# Substitutions in an antibody Fv against an MmcQ/YjbR family protein

The starting design was an antibody Fv modelled against a putative DNA-binding protein of the MmcQ/YjbR family from Micromonosporaceae. All structures and binding effects here were predicted by computation, and none was measured.

Target sequence: MSAEPLVQLRRICLALPETSEVDGSAEAGFRVRDKIFAMRHRVAERDSVWFKAEHGERLVHAAPGQYFNPPYVDRHGWIGAWLDVEQDWDELAALLVAAHQMTAPELTEPVIGPG

Starting Fv, VH and VL: VH: QVQLVQSGAEVKKPGSSVKVSCKASGGTFRSFALGWVRQAPGQGLEWVGSVFRRLDSANYARKFQGRVTITADKSSNIAYMELTSLRFEDTAVYYCARKSQIPGRDGQSPLIFLMDVWGQGTTVTVSS VL: QSALTQPPSASGSPGQSVTISCTGTYNDVNFLDYASWYQQHAGKVPKLMIFEVSTRPSGVPDRFSGSKSGNTASLTVSGLQAEDEADYYCSSLLIGRMQYVFGGGTKLTVL

Predicted complex (target, then binder):
């Protein structure tokens, strides 16, 4: 297992407001105000991160080598991303930011500026 | 080999809109993100926004929020930036840019936030 | 107001080393973990010189090097040559806001 993808995942997630990492085998992942927005899972000896994604099924269909339907959370709008493959880390970062925003919308910065 | 080709120069009046295109050709890219960066005469580089083609979403610099729309055509390799309510200070060269495949890094390396392929630039002049 | 501050100018004679700094306004040492450096000659498009703090793309001479200490990234140009005269921009990503940021640029003059 490469440590570089996990370091990058931490850098993305822990840069988000009021975010903490929970370690431990059962619920490893990242929380905002005690709500999990991303979970780290090892599935069949492969590292992955699971998160809620609006219309995530489109990504799984378009890029099944990068994203998948996790067995435990797929009916709740969650998808997984493999961390041991070629990834679009700009895309994955945007997805993780969106998952954080969906989980704690009160922390989302205003989208409206003076223009 | 990898190229981004932008639409031609535009002269616009204050209060109008401009739409600049960026077409990708030749080669592969490591990211579906495409960024727009502008440079006013004698000034530095300024990020305008990026679009994430597979997410149907874009992020904009705060100063342009509400005036800029960045889109990508799903059936072609063309992205667009539209800036409305043009002001004299919007006079600039507008570049599109993307992350290509960078030699010496494997596909598992988490490459984030870089732009190594740039379009030739589109000069937009806002004048009365 | 950029979140990245660069000196407006730098200079050196041929063969010398010049270092250009790029300091983040956030007190987050991780902000510059993905610092990149771009070179722009007058009238030309920007060229990526350094990414991820210290990595050179293929075709960039090894006399260009990058480093980071705390909240400051640095570009060092050693063995300065006339062709190195250009504007240099650092950049990074404010991940939590998905905001890409460029520094204000440094004009490097070769004397």
């Amino acid at each position: 297992m490469s440590a570089e993808p996990l370091v990058q995942l931490r850098r993305i997630c822990l840069a988000l407001p009021e975010t903490s990492e929970v370690d431990g085998s059962a619920e490893a992942g990242f929380r905002v105000r005690d709500k999990i927005f991303a979970m780290r899972h090892r599935v069949a000896e492969r590292d992955s991160v699971w998160f809620k994604a609006e219309h995530g099924e489109r990504l799984v269909h378009a890029a099944p080598g990068q994203y998948f339907n996790p067995p435990y959370v797929d009916r709740h709008g969650w998808i997984g991303a493999w961390l041991d493959v070629e990834q679009d880390w700009d895309e994955l970062a945007a997805l993780l930011v969106a998952a954080h925003q969906m989980t704690a919308p009160e922390l989302t910065e205003p989208v409206i500026g003076p223009g | 080999q990898v190229q981004l080709v932008q639409s031609g120069a535009e002269v616009k009046k204050p209060g109008s809109s401009v739409k600049v295109s960026c077409k990708a050709s030749g080669g592969t890219f490591r990211s579906f993100a495409l960024g727009w960066v502008r440079q006013a005469p004698g000034q530095g580089l300024e990020w305008v926004g990026s679009v994430f083609r597979r997410l149907d979403s874009a992020n904009y610099a705060r100063k342009f929020q509400g005036r800029v729309t960045i889109t990508a055509d799903k059936s072609s390799n063309i992205a667009y930036m539209e800036l409305t309510s043009l002001r004299f200070e919007d006079t600039a060269v507008y570049y599109c840019a993307r992350k290509s495949q960078i030699p010496g890094r494997d596909g598992q390396s988490p490459l984030i936030f870089l732009m190594d392929v740039w379009g030739q630039g589109t000069t937009v002049t806002v004048s009365s | 107001q950029s979140a990245l501050t660069q000196p407006p100018s730098a200079s050196g004679s041929p063969g010398q080393s010049v270092t250009i700094s790029c300091t983040g306004t956030y007190n987050d040492v991780n902000f510059l973990d993905y610092a990149s450096w771009y070179q722009q000659h007058a009238g030309k498009v920007p060229k990526l010189m350094i990414f991820e703090v210290s990595t050179r793309p293929s075709g960039v001479p090894d006399r260009f090097s990058g480093s980071k200490s705390g909240n400051t990234a640095s570009l060092t140009v050693s063995g300065l040559q006339a062709e190195d005269e250009a504007d240099y921009y650092c950049s990074s990503l404010l991940i939590g806001r998905m905001q890409y940021v460029f520094g204000g640029g440094t004009k490097l003059t070769v004397l």

Numbering is sequential along each chain. Binder residues are marked VH or VL, and unmarked residues belong to the target.

In CDR-H2, VH F52 packed on D90 and A94, and VH L55 on L59, E91 and L95. VH R54 hydrogen-bonded to Q66 and formed a salt bridge with E91, while VH D56 paired with R58. From CDR-H3, VH K99 paired with D90. In CDR-L1, VL D33 and VL Y34 engaged R11. In CDR-L3, VL I95 lay against I12, and VL M98 against A93, A94 and V97.

Each step was made on the reference, the best design up to that point, and compared with it.

## Step 1: VH F52T and VH L111M

VH F52 had packed on D90 and A94, while VH L111 in CDR-H3 only grazed W89 and D90. The variant underperformed badly in silico. It could not be placed reliably on the target, leaving no contacts to interpret. Small threonine may have failed to cover the surface under the aromatic ring, though methionine could also have contributed.

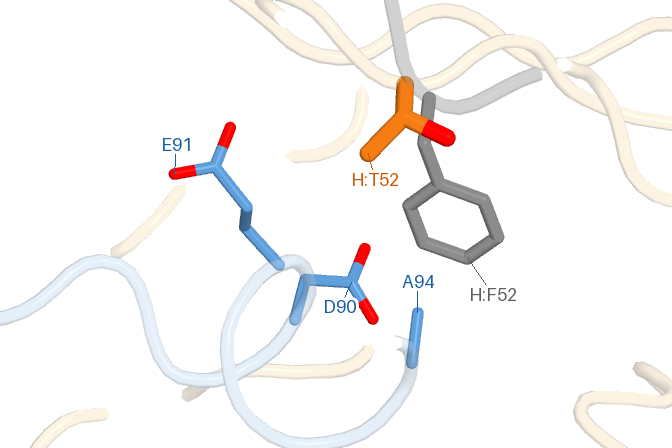
VH F52T near target D90, E91 and A94, with the old side chain gray, the new one orange and target residues blue. Each close-up shows one of several predicted models, with close polar atoms joined by dashes; a bond that most other predictions lack is treated as absent in the text.

## Step 2: VH L55I and VH K99L

VH L55 had rested on L59, E91 and L95, and VH K99 had formed a salt bridge with D90. Predicted binding was greatly reduced, and the binding mode became uncertain. Leucine cannot replace lysine's charge, and isoleucine branches closer to the backbone than leucine, so either substitution could have spoiled the fit.

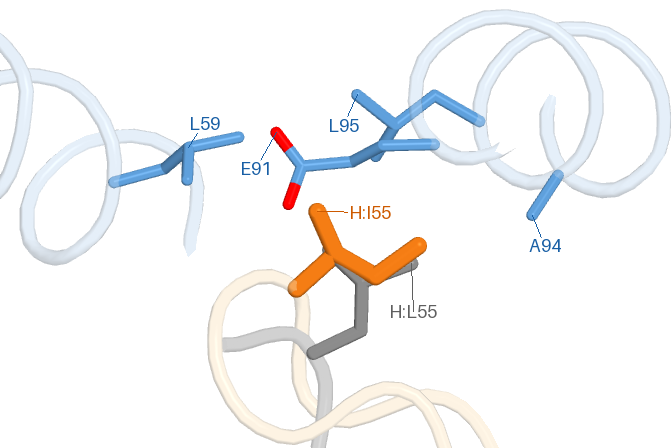
VH L55I near target L59, E91, A94 and L95.

## Step 3: VH N59T and VH Q108G

VH N59 in CDR-H2 had no persistent target contact, and VH Q108 in CDR-H3 brushed V85, E86 and W89. This pair gave a far better predicted binder and became the reference.

VH T59 hydrogen-bonded to the backbone of V111, while VH G108 only skimmed P5 and V85. Elsewhere, VH A33 packed on D90, VL M98 reached I112, and the VH P110 backbone bonded to Q8, although VL Y34 lost its packing on R11. Threonine may have anchored the target's C-terminal loop while glycine let CDR-H3 settle, but their contributions were not separated.

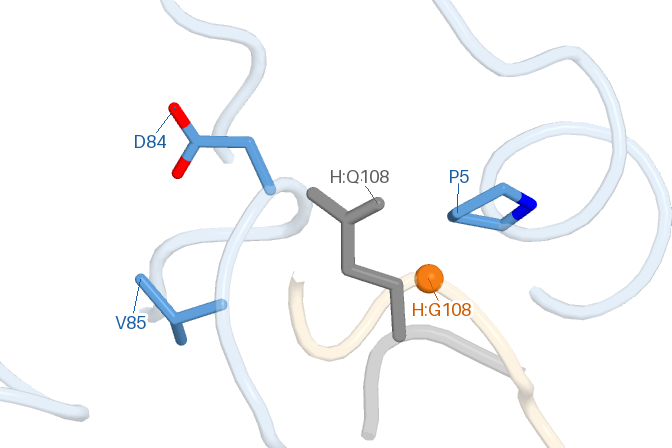
VH Q108G near target P5, D84 and V85.

## Step 4: VH R30Y and VH G107A

VH R30 in CDR-H1 had formed a salt bridge with E86, which VH G107 in CDR-H3 touched lightly. The result underperformed the reference in silico. Neither new residue held a contact. VH S31 lost its hydrogen bonds to D88 and D90, and the VH F32 backbone lost its bond to D88, though VH A33 gained one. Removing a positive charge beside this acidic loop may have unsettled CDR-H1.

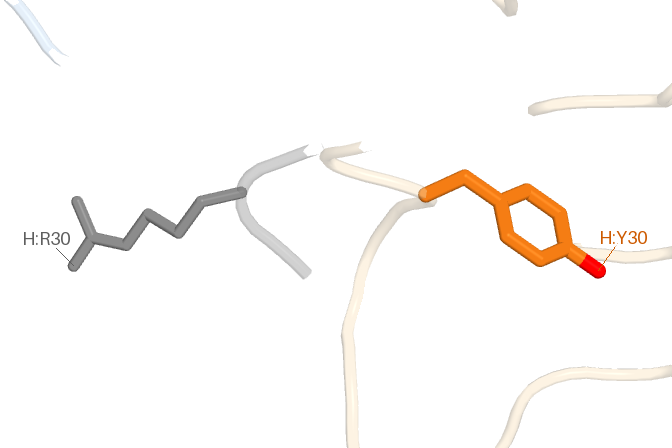
VH R30Y, with the old binder laid onto the new pose and no target residue near enough to draw.

## Step 5: VH S31R and VH S57Y

VH S31 had hydrogen-bonded to D88 and D90, while VH S57 in CDR-H2 lay loosely along I112 to G115. Predicted binding fell sharply. The Fv shifted, and although VH Y57 packed on I112, VH R31 found no stable partner and the neighbouring VH F32 and VH A33 contacts were lost. Arginine was perhaps too long for serine's close hydrogen bonds despite its complementary charge, or tyrosine's bulk displaced the Fv.

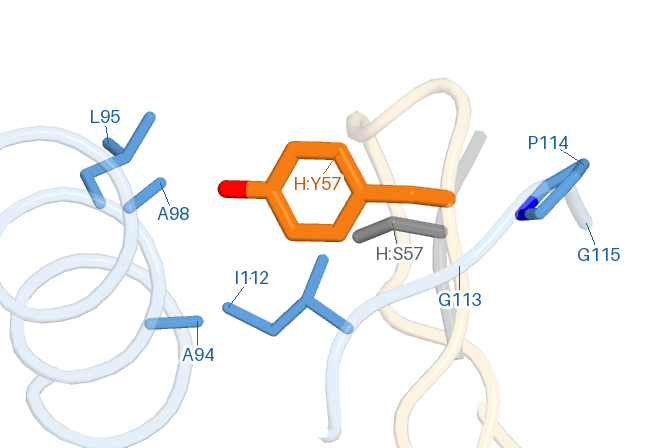
VH S57Y near target A94, L95, A98 and I112 to G115.

## Step 6: VH S31E and VH L55G

These substitutions replaced the serine bonded to D88 and D90 and the leucine seated on L59, E91 and L95. The variant was a much poorer predicted binder. The pose moved: VH E31 made no lasting contact, VH G55 merely brushed G115, and VH R54 lost Q66, though VH R53 gained a salt bridge with E86. Repulsion from the aspartates and lost hydrophobic packing were both plausible causes.

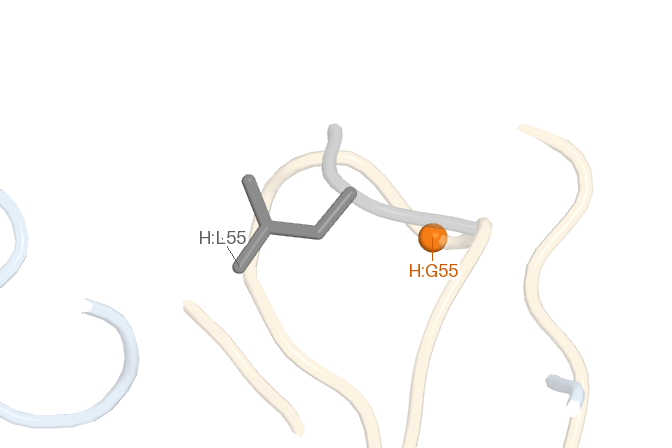
VH L55G, with the old binder laid onto the new pose and no target residue near enough to draw.

## Step 7: VH T59N and VH S109G

VH T59 had bonded to the V111 backbone, and VH S109 in CDR-H3 had grazed W89. In silico, this design underperformed by a wide margin. The restored asparagine made only glancing contact with V111, VH G109 held no contact, and the hydrogen bonds from VH S31 and VH F32 disappeared. This was consistent with a useful role for threonine, although an extra glycine might also have loosened CDR-H3.

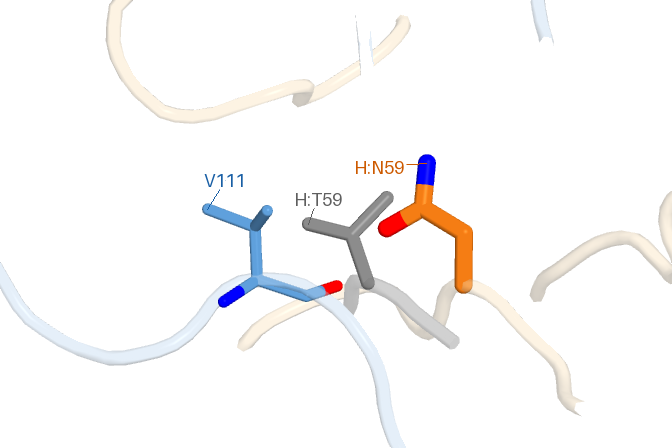
VH T59N near target V111.

## Step 8: VH A58L and VH G108I

VH A58 in CDR-H2 had shared a backbone hydrogen bond with G113, and VH G108 had skimmed P5 and V85. Predicted binding was severely reduced, with no dependable pose. Both substitutions added bulk, and branched isoleucine might have blocked a loop shape open to glycine, but the cause remained unresolved.

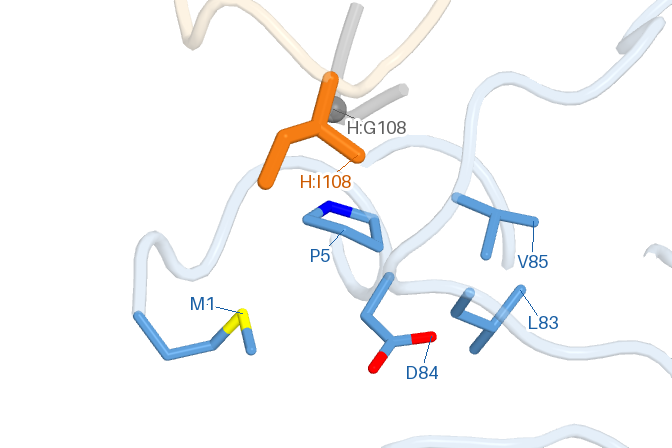
VH G108I near target M1, P5, L83, D84 and V85.

## Step 9: VH I102L and VH D106S

Neither CDR-H3 residue had touched the target consistently. The pair produced a poorer predicted binder. VH L102 stayed out of contact, while VH S106 packed on Q8 and W89 and made hydrogen bonds to the E4 backbone and to W89. Meanwhile, VH S31 and VH F32 lost their hydrogen bonds to the target, suggesting that the new CDR-H3 contacts came at the expense of more useful ones.

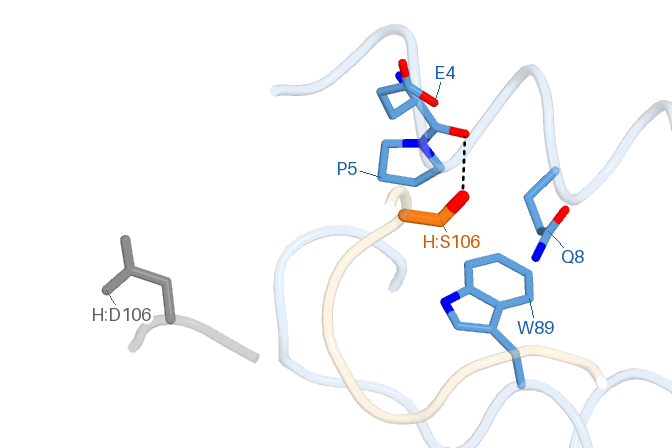
VH D106S near target E4, P5, Q8 and W89, with the old binder laid onto the new pose.

## Step 10: VH A58F and VL G96W

VH A58 had bonded to G113 through its backbone, and VL G96 in CDR-L3 had lightly touched A15, L16 and V111. Predicted binding was reduced. VH F58 kept the backbone bond and packed on G113 and P114, while VL W96 packed on L16, P17 and T108. However, VH T71 lost G115, VL M98 lost I112, and VL D33 lost its salt bridge with R11. The large rings may have nudged the target's C-terminal loop out of position.

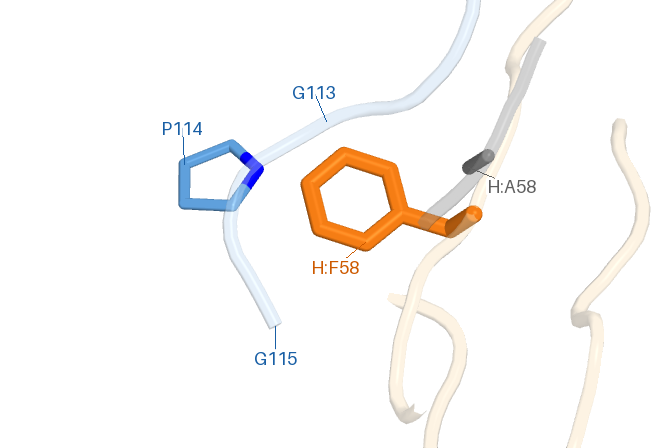
VH A58F near target G113, P114 and G115.

## Step 11: VH S31G and VH R54Q

VH S31 had bonded to D88 and D90, and VH R54 to Q66 and E91. The reference outperformed this variant in silico. VH G31 only grazed D88. VH Q54 packed on A63 and E91 and made a backbone hydrogen bond to E91, but lacked the salt bridge and the Q66 bond. Losing a hydroxyl and a positive charge probably made a poorer match for this acidic surface.

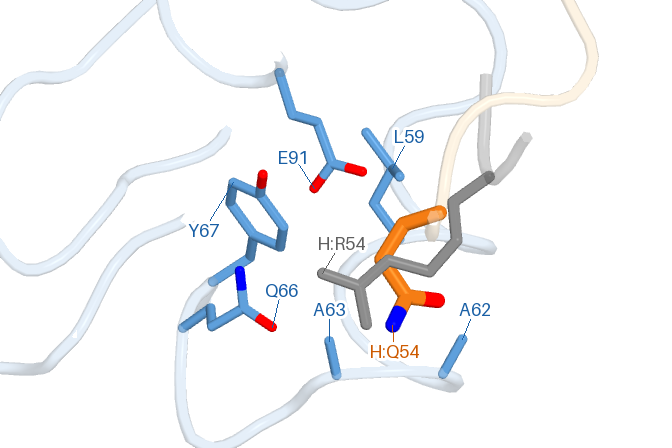
VH R54Q near target L59, A62, A63, Q66, Y67 and E91.

## Step 12: VL I95L and VL R97E

In CDR-L3, VL I95 had packed on I12, and VL R97 had brushed V111. Predicted binding was essentially unchanged, and the reference was kept. VL L95 covered I12 and A15, while VL E97 remained marginal. The patch appeared to accept either aliphatic side chain, and the charge reversal probably lay too far out to matter.

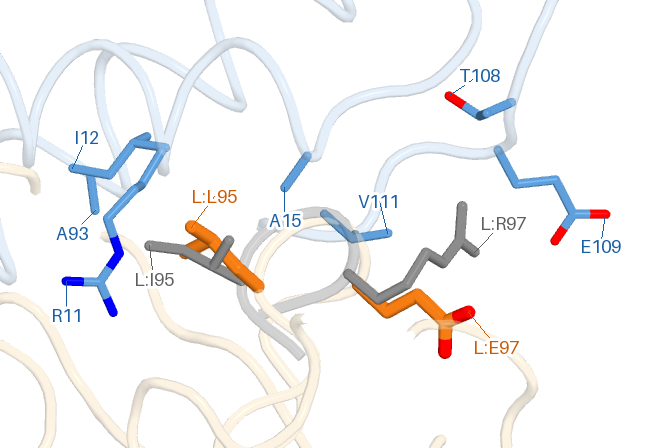
VL I95L and VL R97E near target R11, I12, A15, A93, T108, E109 and V111.

## Step 13: VH R105E and VH G107R

In CDR-H3, VH R105 had no regular partner, and VH G107 had only slight contact with E86. Predicted binding improved, and both substitutions entered the reference. VH R107 packed on E86 and formed a salt bridge with it, while VH E105 stayed out of contact. VL D33 lost its salt bridge with R11. Moving the positive charge within reach of E86 was the likely benefit, though VH R105E may have acted indirectly.

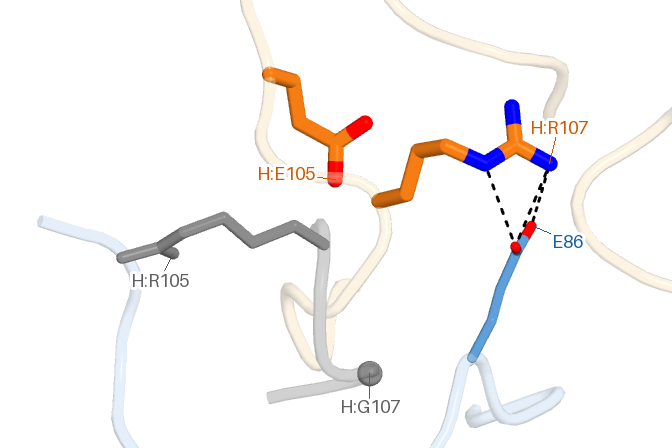
VH G107R and VH R105E with target E86, the old binder laid onto the new pose.

## Step 14: VH I112L and VL G96S

VH I112 in CDR-H3 had packed on W89, and VL G96 had lain loosely against A15, L16 and V111. The variant performed about as well as the reference in silico and was not carried forward. VH L112 packed on Q8, I12 and W89, and VL S96 stayed peripheral. VH T59 traded its V111 hydrogen bond for packing on I112, so gains and losses may have cancelled.

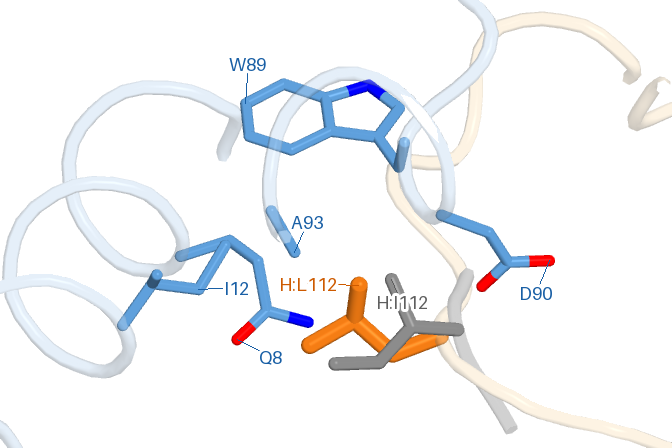
VH I112L near target Q8, I12, W89, D90 and A93.

## The resulting design

The best design came from step 13 and carried VH N59T, VH R105E, VH G107R and VH Q108G. It was a far better predicted binder than the start, with a confidently modelled interface.

Final Fv, VH and VL: VH: QVQLVQSGAEVKKPGSSVKVSCKASGGTFRSFALGWVRQAPGQGLEWVGSVFRRLDSATYARKFQGRVTITADKSSNIAYMELTSLRFEDTAVYYCARKSQIPGEDRGSPLIFLMDVWGQGTTVTVSS VL: QSALTQPPSASGSPGQSVTISCTGTYNDVNFLDYASWYQQHAGKVPKLMIFEVSTRPSGVPDRFSGSKSGNTASLTVSGLQAEDEADYYCSSLLIGRMQYVFGGGTKLTVL

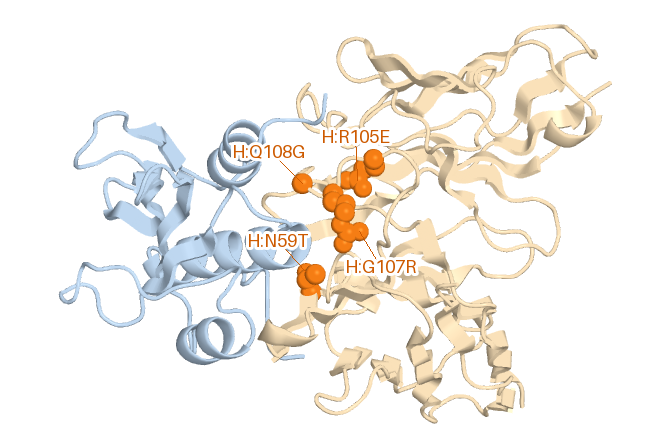
The final complex, with the target pale blue, the binder pale orange and side chains that differ from the start as orange spheres.

## What the predictions favor

Because substitutions came in pairs, the preferences at single positions are inferences.

The acidic stretch of E86, D88, D90 and E91 favored well-placed donors and positive charges: a small hydroxyl at VH S31, lysine at VH K99, and arginine at VH R54 and VH R107. Loss of the VH S31 hydrogen bonds recurred among poorer predicted binders.

The helical surface favored an aromatic ring at VH F52 over D90 and A94, and leucine at VH L55 against L59 and L95. Isoleucine or leucine served at VL I95 against I12 and at VH I112 against W89. The C-terminal loop was held through its backbone by VH D56, VH A58 and VH T59, with small side chains favored at the latter two. Glycine was preferred at VH G108.

The predictions argue against replacing VH S31, removing the positive charges facing the acidic stretch, or adding bulk at VH S57, VH A58, VH G108 and VL G96. New contacts generally did not help when they displaced the established ones.